A helical minibinder against the Pseudovibrio regulator BetI

The starting design is a 70-residue minibinder that lays its first and third helices against a mostly helical surface of BetI, an HTH-type transcriptional regulator from Pseudovibrio. All structures and binding effects here are predicted by computation; none is measured in a laboratory.

Target sequence: MKGTTKASRTQHRILEAAIDYVQAQGGGQFSLDAIAKHAGVSKGGLLYNFPSKQALIRSMVQYHVDGTRDNIATEEQKLADDPYRHKLMRAFLKGLCSKFKEDNKAASGMLAAIADDPSLLDPVRVFHKDMYARIQDESEDPELATLVYLAVEGIHSNGMFQVLDEDQLNVEEQLERMFEILK

Starting binder sequence: GSSSFEVFLEFNVLFSAFARAVIDGDLDRAERILDAMERLARENGAPEYRKQIAALYRFLRRLRRRRRRR

The two are predicted to dock like this:
């Protein structure tokens, strides 16, 4: 039923290429010239679709948030008949678990721009507000669920702010431990 | 004595607060939280956080210099 215009498909293609490029590069800065080259478009073509680096970054942030919501919803469906507590937070952990390293690389690449324009994080702020409200409303033990949620946010931020060896933190085992205490 | 897992949770809750302070532009608060993270690791004998804490102090110093040039 939904139609896709040629312009909309082009924007989607550029956006996916930009996210792929930033994830592959890891931390550091990226340029619109490099993104256009990776996406196979001219710089003018890129700017027609995303008039500024800020507009592109805002779209990348929104894409990430939308993907996170979809992952959580998918994991919630998998837990529909599960007998244990805290289905929302356990779904949140599962939806994020396999992507922490990739998410950290993309987030690190955008950190300088976000520091210059914090409004680029408005989609993230909306996500956090919604998630916090759901945790309070849906959790059997809201204090435990909130602790885990904040700890996960910290783990996510850790990669964004530094490039130290995350293997020393044993993040995957700690996430599994969090999953188990929520049961 | 806190277990390794309890220290991990508390450290990352503090890190969440640090990140929010940085994003809010409140670098004095960010530094106070980072000081608390350093204290947590030291008091619990958790040297595995030492490199992260050092990198965060370096990041905060760079960010303070960047703001002064505006």
């Amino acid at each position: 039923m939904k139609g896709t215009t040629k312009a909309s498909r082009t924007q989607h293609r550029i956006l996916e290429a930009a996210i792929d490029y930033v994830q592959a590069q890891g931390g550091g800065q990226f340029s619109l010239d490099a993104i256009a080259k990776h996406a196979g478009v001219s710089k003018g073509g890129l700017l027609y679709n995303f008039p500024s680096k800020q507009a592109l970054i805002r779209s990348m942030v929104q894409y990430h948030v939308d993907g996170t919501r979809d992952n959580i919803a998918t994991e919630e469906q998998k837990l529909a008949d599960d007998p244990y507590r805290h289905k929302l937070m356990r779904a949140f952990l599962k939806g994020l678990c396999s992507k922490f390293k990739e998410d950290n690389k993309a987030a690190s690449g955008m950190l300088a721009a976000i520091a210059d324009d914090p409004s680029l994080l408005d989609p993230v702020r909306v996500f956090h507000k919604d998630m916090y409200a759901r945790i309070q409303d849906e959790s059997e033990d809201p204090e435990l669920a909130t602790l885990v949620y904040l700890a996960v946010e910290g783990i996510h931020s850790n990669g964004m702010f530094q490039v130290l060896d995350e293997d020393q933190l044993n993040v995957e085992e700690q996430l599994e431990r969090m999953f188990e205490i929520l049961k | 004595g806190s277990s390794s897992f309890e220290v991990f949770l508390e450290f990352n809750v503090l890190f969440s607060a640090f990140a929010r302070a940085v994003i809010d532009g409140d670098l004095d608060r960010a530094e106070r939280i980072l000081d608390a993270m350093e204290r947590l690791a030291r008091e619990n004998g958790a040297p595995e956080y030492r490199k992260q804490i050092a990198a965060l102090y370096r990041f905060l110093r760079r960010l303070r210099r960047r703001r002064r040039r505006r």

On binder helix 1, F5, F8 and L9 gather around target M178, while N12, V13 and S16 face the target's L150 to I155 stretch. Binder F15, A19 and V22, joined by L56 and F59 from helix 3, surround target F161. Binder R20 forms a salt bridge with target E153, and R66 and R70 pair with target D116. Throughout, residues numbered above 100 are the target's. Each mutant is built on, and compared with, the best design so far, called the template.

Q52->I, on helix 3, has a negative predicted effect. The glutamine hydrogen-bonds to target N158 and rests against L164, whereas isoleucine only grazes these two and L169. It seems to give up a polar contact without gaining useful packing in return.

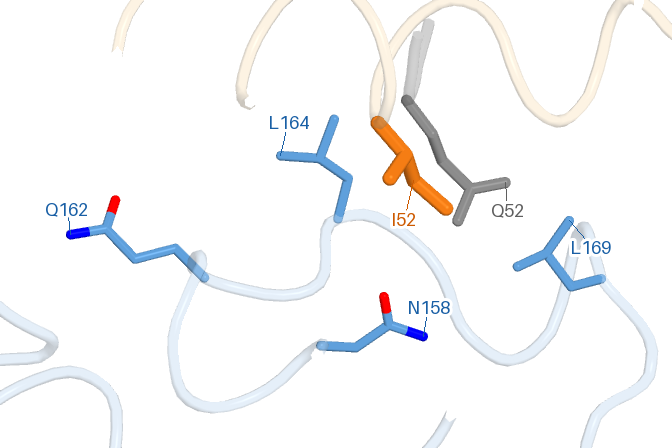
Q52->I, with the old side chain in gray, the new one in orange, and target N158, L164 and L169 in blue. Here and below, any dashes link polar atoms that lie close in one sampled model; the text follows the consensus of the predictions, so the two can differ.

With F8->H, computed binding goes down sharply. The helix 1 phenylalanine lies against target I155, Q174 and M178, and the mutant has no reliable placement on the target. A smaller, more polar ring probably suits this largely greasy patch poorly.

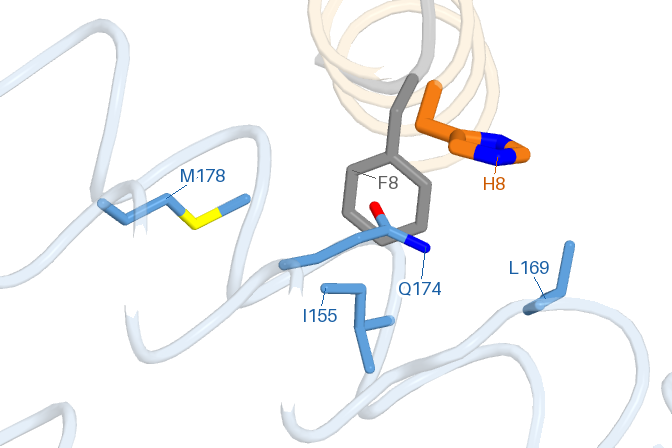
F8->H among target I155, Q174 and M178.

For F5->Y, the predicted effect is strongly negative. F5, near the start of helix 1, touches target R177, M178 and I181. Tyrosine adds only a hydroxyl, which may be crowded or costly to bury, but the modelled complex is too uncertain to tell.

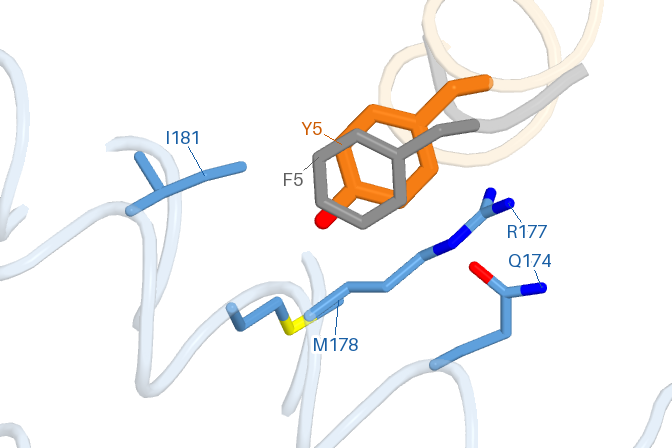
F5->Y beside target R177, M178 and I181.

F15->Y/A19->W/Q52->I/R70->Y sends computed binding far down, leaving no dependable binding mode. In the template, F15 and A19 both meet target F161, Q52 bonds to N158, and R70 pairs with D116. Crowding around F161 is plausible, although Q52->I is already unfavorable alone and the blame cannot be apportioned.

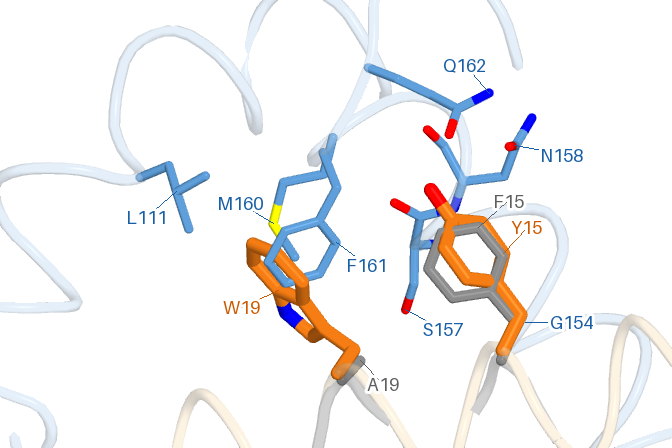
F15->Y/A19->W laid onto the template's pose, near target G154, S157, N158 and F161.

The predicted effect of I23->F is positive. Isoleucine, late in helix 1, reaches only target L121. Phenylalanine keeps that contact, extends to L111, I114, M160 and F161, and makes a backbone hydrogen bond to R125. The larger ring appears to fill a hydrophobic hollow, and this mutant becomes the template.

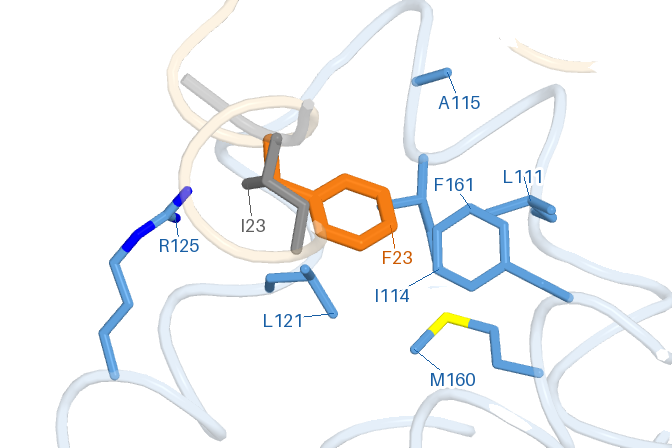
I23->F with target L111, I114, L121, R125, M160 and F161.

F59->I leaves computed binding about the same. This helix 3 position keeps target F161 but loses L111, and binder N12 loses its hydrogen bond to the backbone of I155. Neither contact seems decisive here. The template keeps F59.

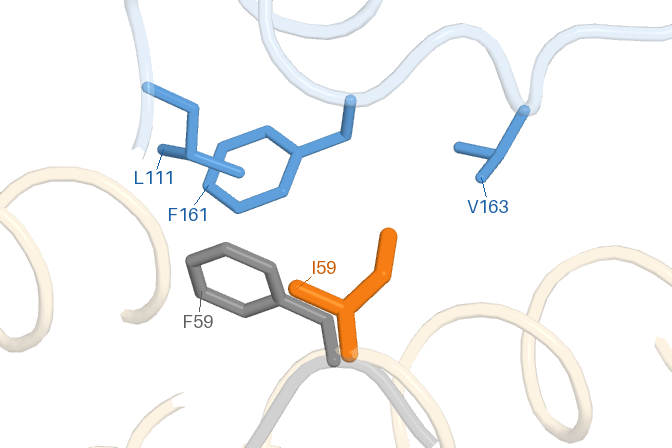
F59->I near target L111, F161 and V163.

With Q52->P, computed binding goes up. In the current template, glutamine bonds to target N158 and touches V163. Proline gives up the bond and sits against V163 and L164; binder F11 and F15 also gain L164, and F8 gains V171. Since isoleucine loses the same bond, that loss alone cannot explain both results. Proline often strains a helix, but its compact ring may let this target loop settle closer. The substitution is carried forward.

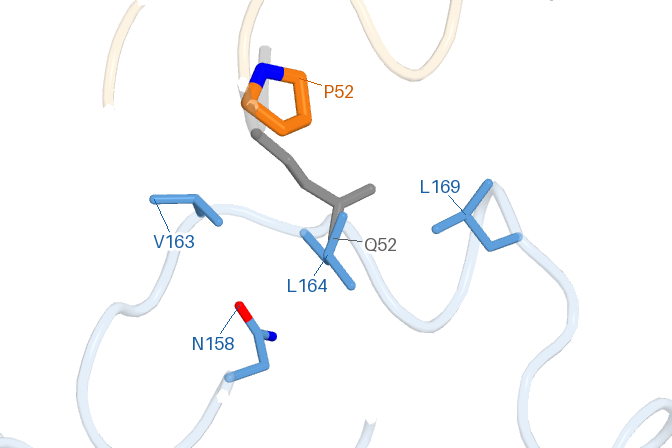
Q52->P beside target N158, V163 and L164.

S16->A is roughly neutral in its predicted effect. Alanine cannot make serine's hydrogen bond to the backbone of target L150, but it stays against E153, which binder R20 now also touches. The hydroxyl looks dispensable, and the template is unchanged.

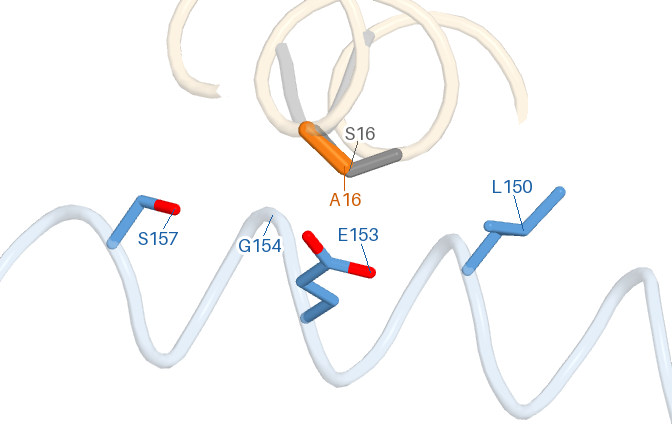
S16->A facing target L150, E153 and G154.

With F5->L/V13->F/F23->V/L56->G, computed binding goes down steeply, and the binder cannot be placed with confidence. The substitutions shrink side chains that cover target M178, L121 and F161, while adding bulk against L150 and A151. Lost packing, crowding or a glycine-loosened helix 3 could each contribute.

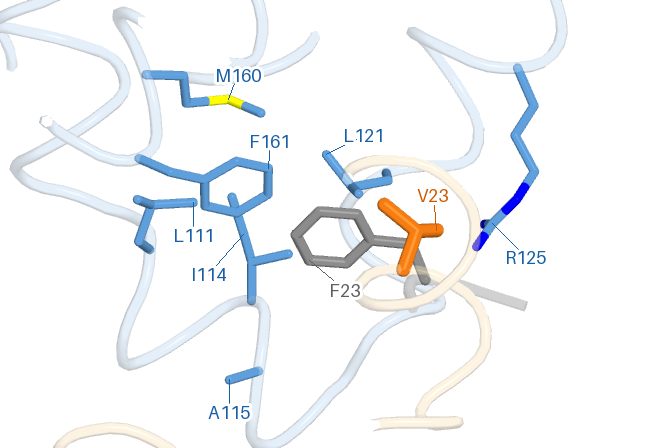
The F23->V substitution with target L111, I114, L121, M160 and F161.

R20->F makes little difference to computed binding. In this template the arginine only brushes target H128, Y149 and L150, without its starting salt bridge, so there may be little to lose. Phenylalanine settles against H128 to no evident advantage, and R20 stays.

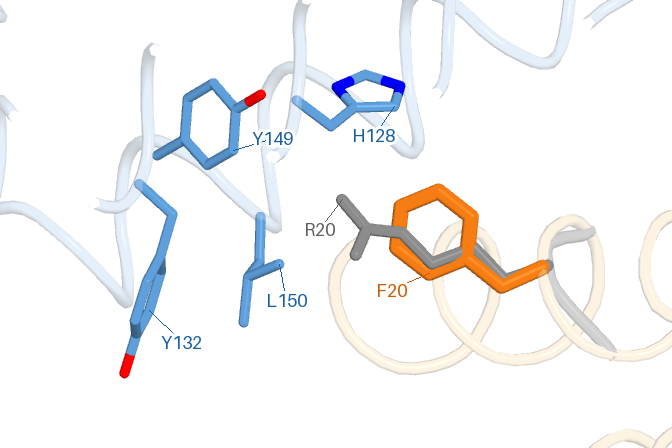
R20->F near target H128, Y149 and L150.

A19->L has a large negative predicted effect. Alanine's methyl group sits directly against target F161, and the leucine mutant yields no trustworthy complex. The likely reason is a lack of room between helix 1 and that ring.

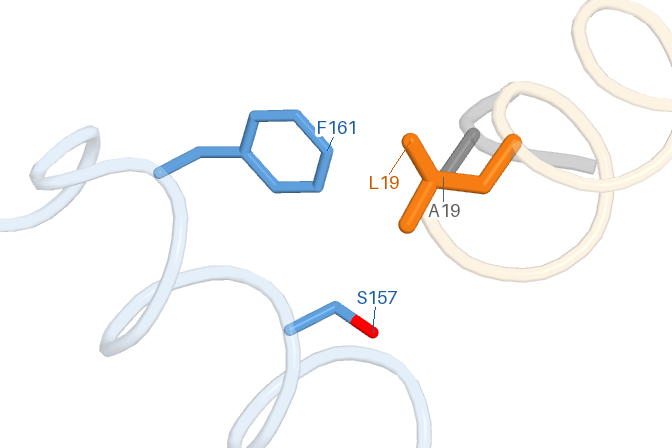
A19->L beside target S157 and F161.

For N12->A/V13->A/S16->G/F59->I, computed binding goes up. A12 keeps target A151 but gives up G154 and I155, including the backbone hydrogen bond. A13 still meets L150 and A151, G16 only skims the target, and I59 stays on F161. Elsewhere, binder L9 gains L147 and V22 gains F161, while F11 loses L164, F15 loses S157 and F23 loses I114. These contacts do not obviously explain the gain, though smaller side chains may let helix 1 seat more comfortably. No single substitution can take the credit, and all four enter the template.

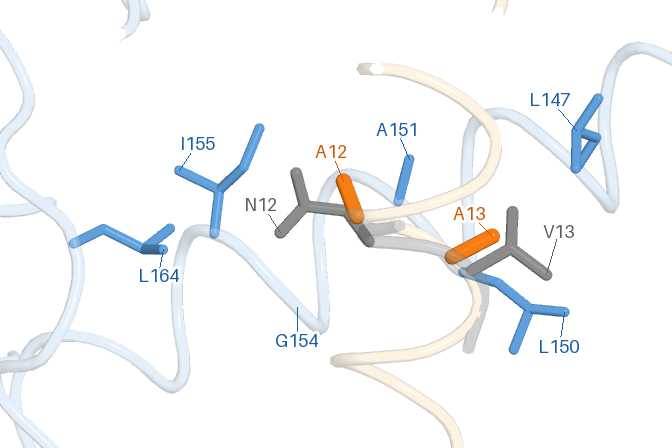
N12->A/V13->A facing target L150, A151, G154 and I155.

F5->E/F8->E/L56->E/R66->F drives computed binding far down, with no credible arrangement of the two chains. F5 and F8 cover the patch around target M178, L56 lies against F161 and V163, and R66 forms a salt bridge with D116. Burying glutamates on these nonpolar surfaces is probably costly, and phenylalanine cannot replace the charge pair, but the separate effects are unknown.

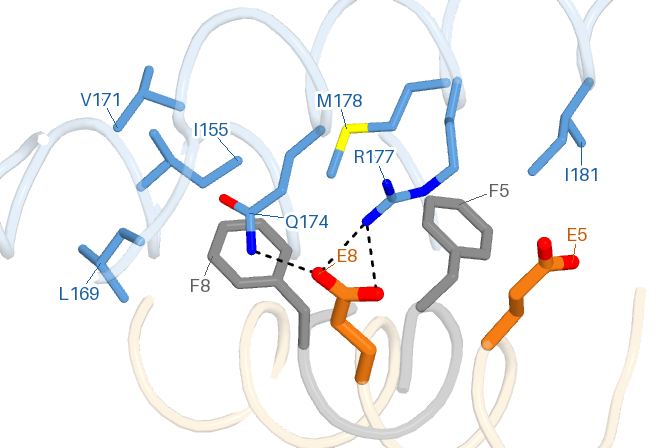
F5->E/F8->E with target I155, Q174, R177, M178 and I181.

The predicted effect of S2->K/A12->N/G16->A/I59->L is strongly negative. Position 2 has no lasting target contact either way, and L59 keeps target F161. N12 regains G154 and I155, and A16 meets E153. Binder F15 and F23 recover S157 and I114 respectively, while A13 loses A151. The added contacts do not explain the drop. Extra bulk at 12 and 16 may shift the helix, but the cause is not isolated.

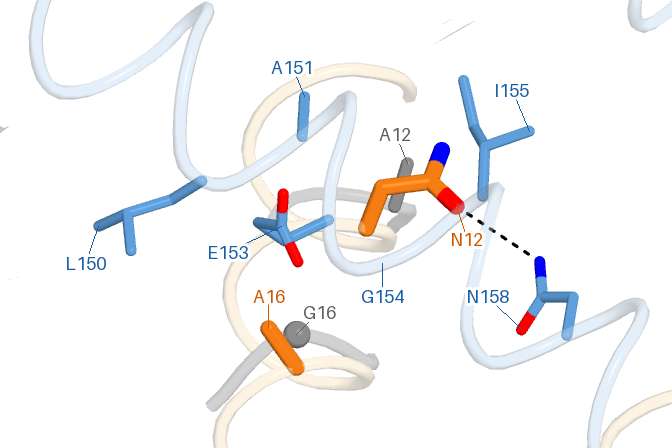
A12->N/G16->A facing target A151, E153, G154 and I155.

After F15->I, computed binding goes down. From the middle of helix 1, phenylalanine spans target G154, N158, F161, V163 and L164, of which isoleucine keeps only G154 and L164. Binder V22 and F23 also lose F161, and R20 trades H128 for L150. The broad ring seems to support the packing of its neighbors as well as its own, and F15 stays.

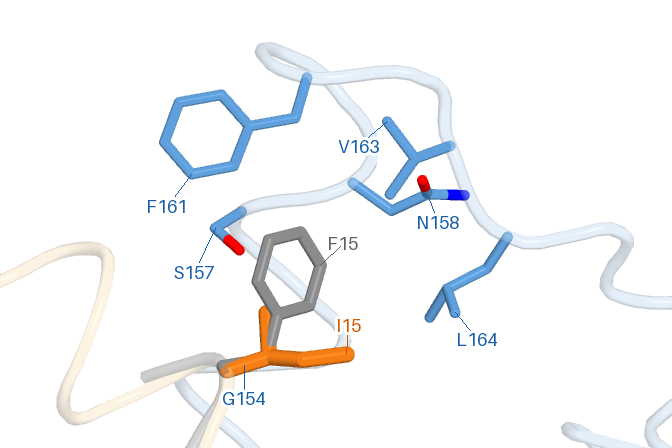
F15->I among target G154, N158, F161, V163 and L164.

The best design overall carries N12->A/V13->A/S16->G/I23->F/Q52->P/F59->I. Its computed binding is far above that of the starting design, and its interface is modelled with confidence.

Final binder sequence: GSSSFEVFLEFAALFGAFARAVFDGDLDRAERILDAMERLARENGAPEYRKPIAALYRILRRLRRRRRRR

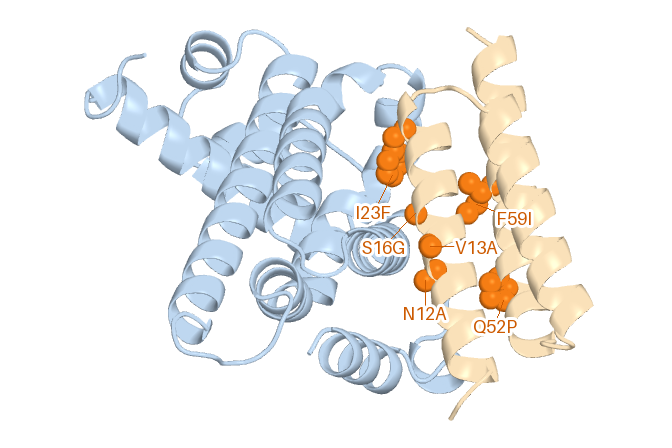
The final complex, with the target in pale blue, the binder in pale orange, and the side chains that differ from the start as orange spheres.

The predictions favor a largely nonpolar helix 1 anchored by phenylalanines: F5 and F8 around target M178, F15 across G154, F161 and L164, and F23 among L121, M160 and F161. Between these anchors they favor small residues, with alanine at 19 and, as a group, A12, A13 and G16. On helix 3, proline suits position 52 beside the target's V163 and L164 loop, while L56 and I59 cover F161. Binder R66 and R70 keep their salt bridges to target D116, though neither is tested alone, and positions 20 and 59 tolerate some variation. The predictions argue against polar or charged groups at 5 and 8, a smaller branched side chain at 15, isoleucine at 52, and extra bulk at 19.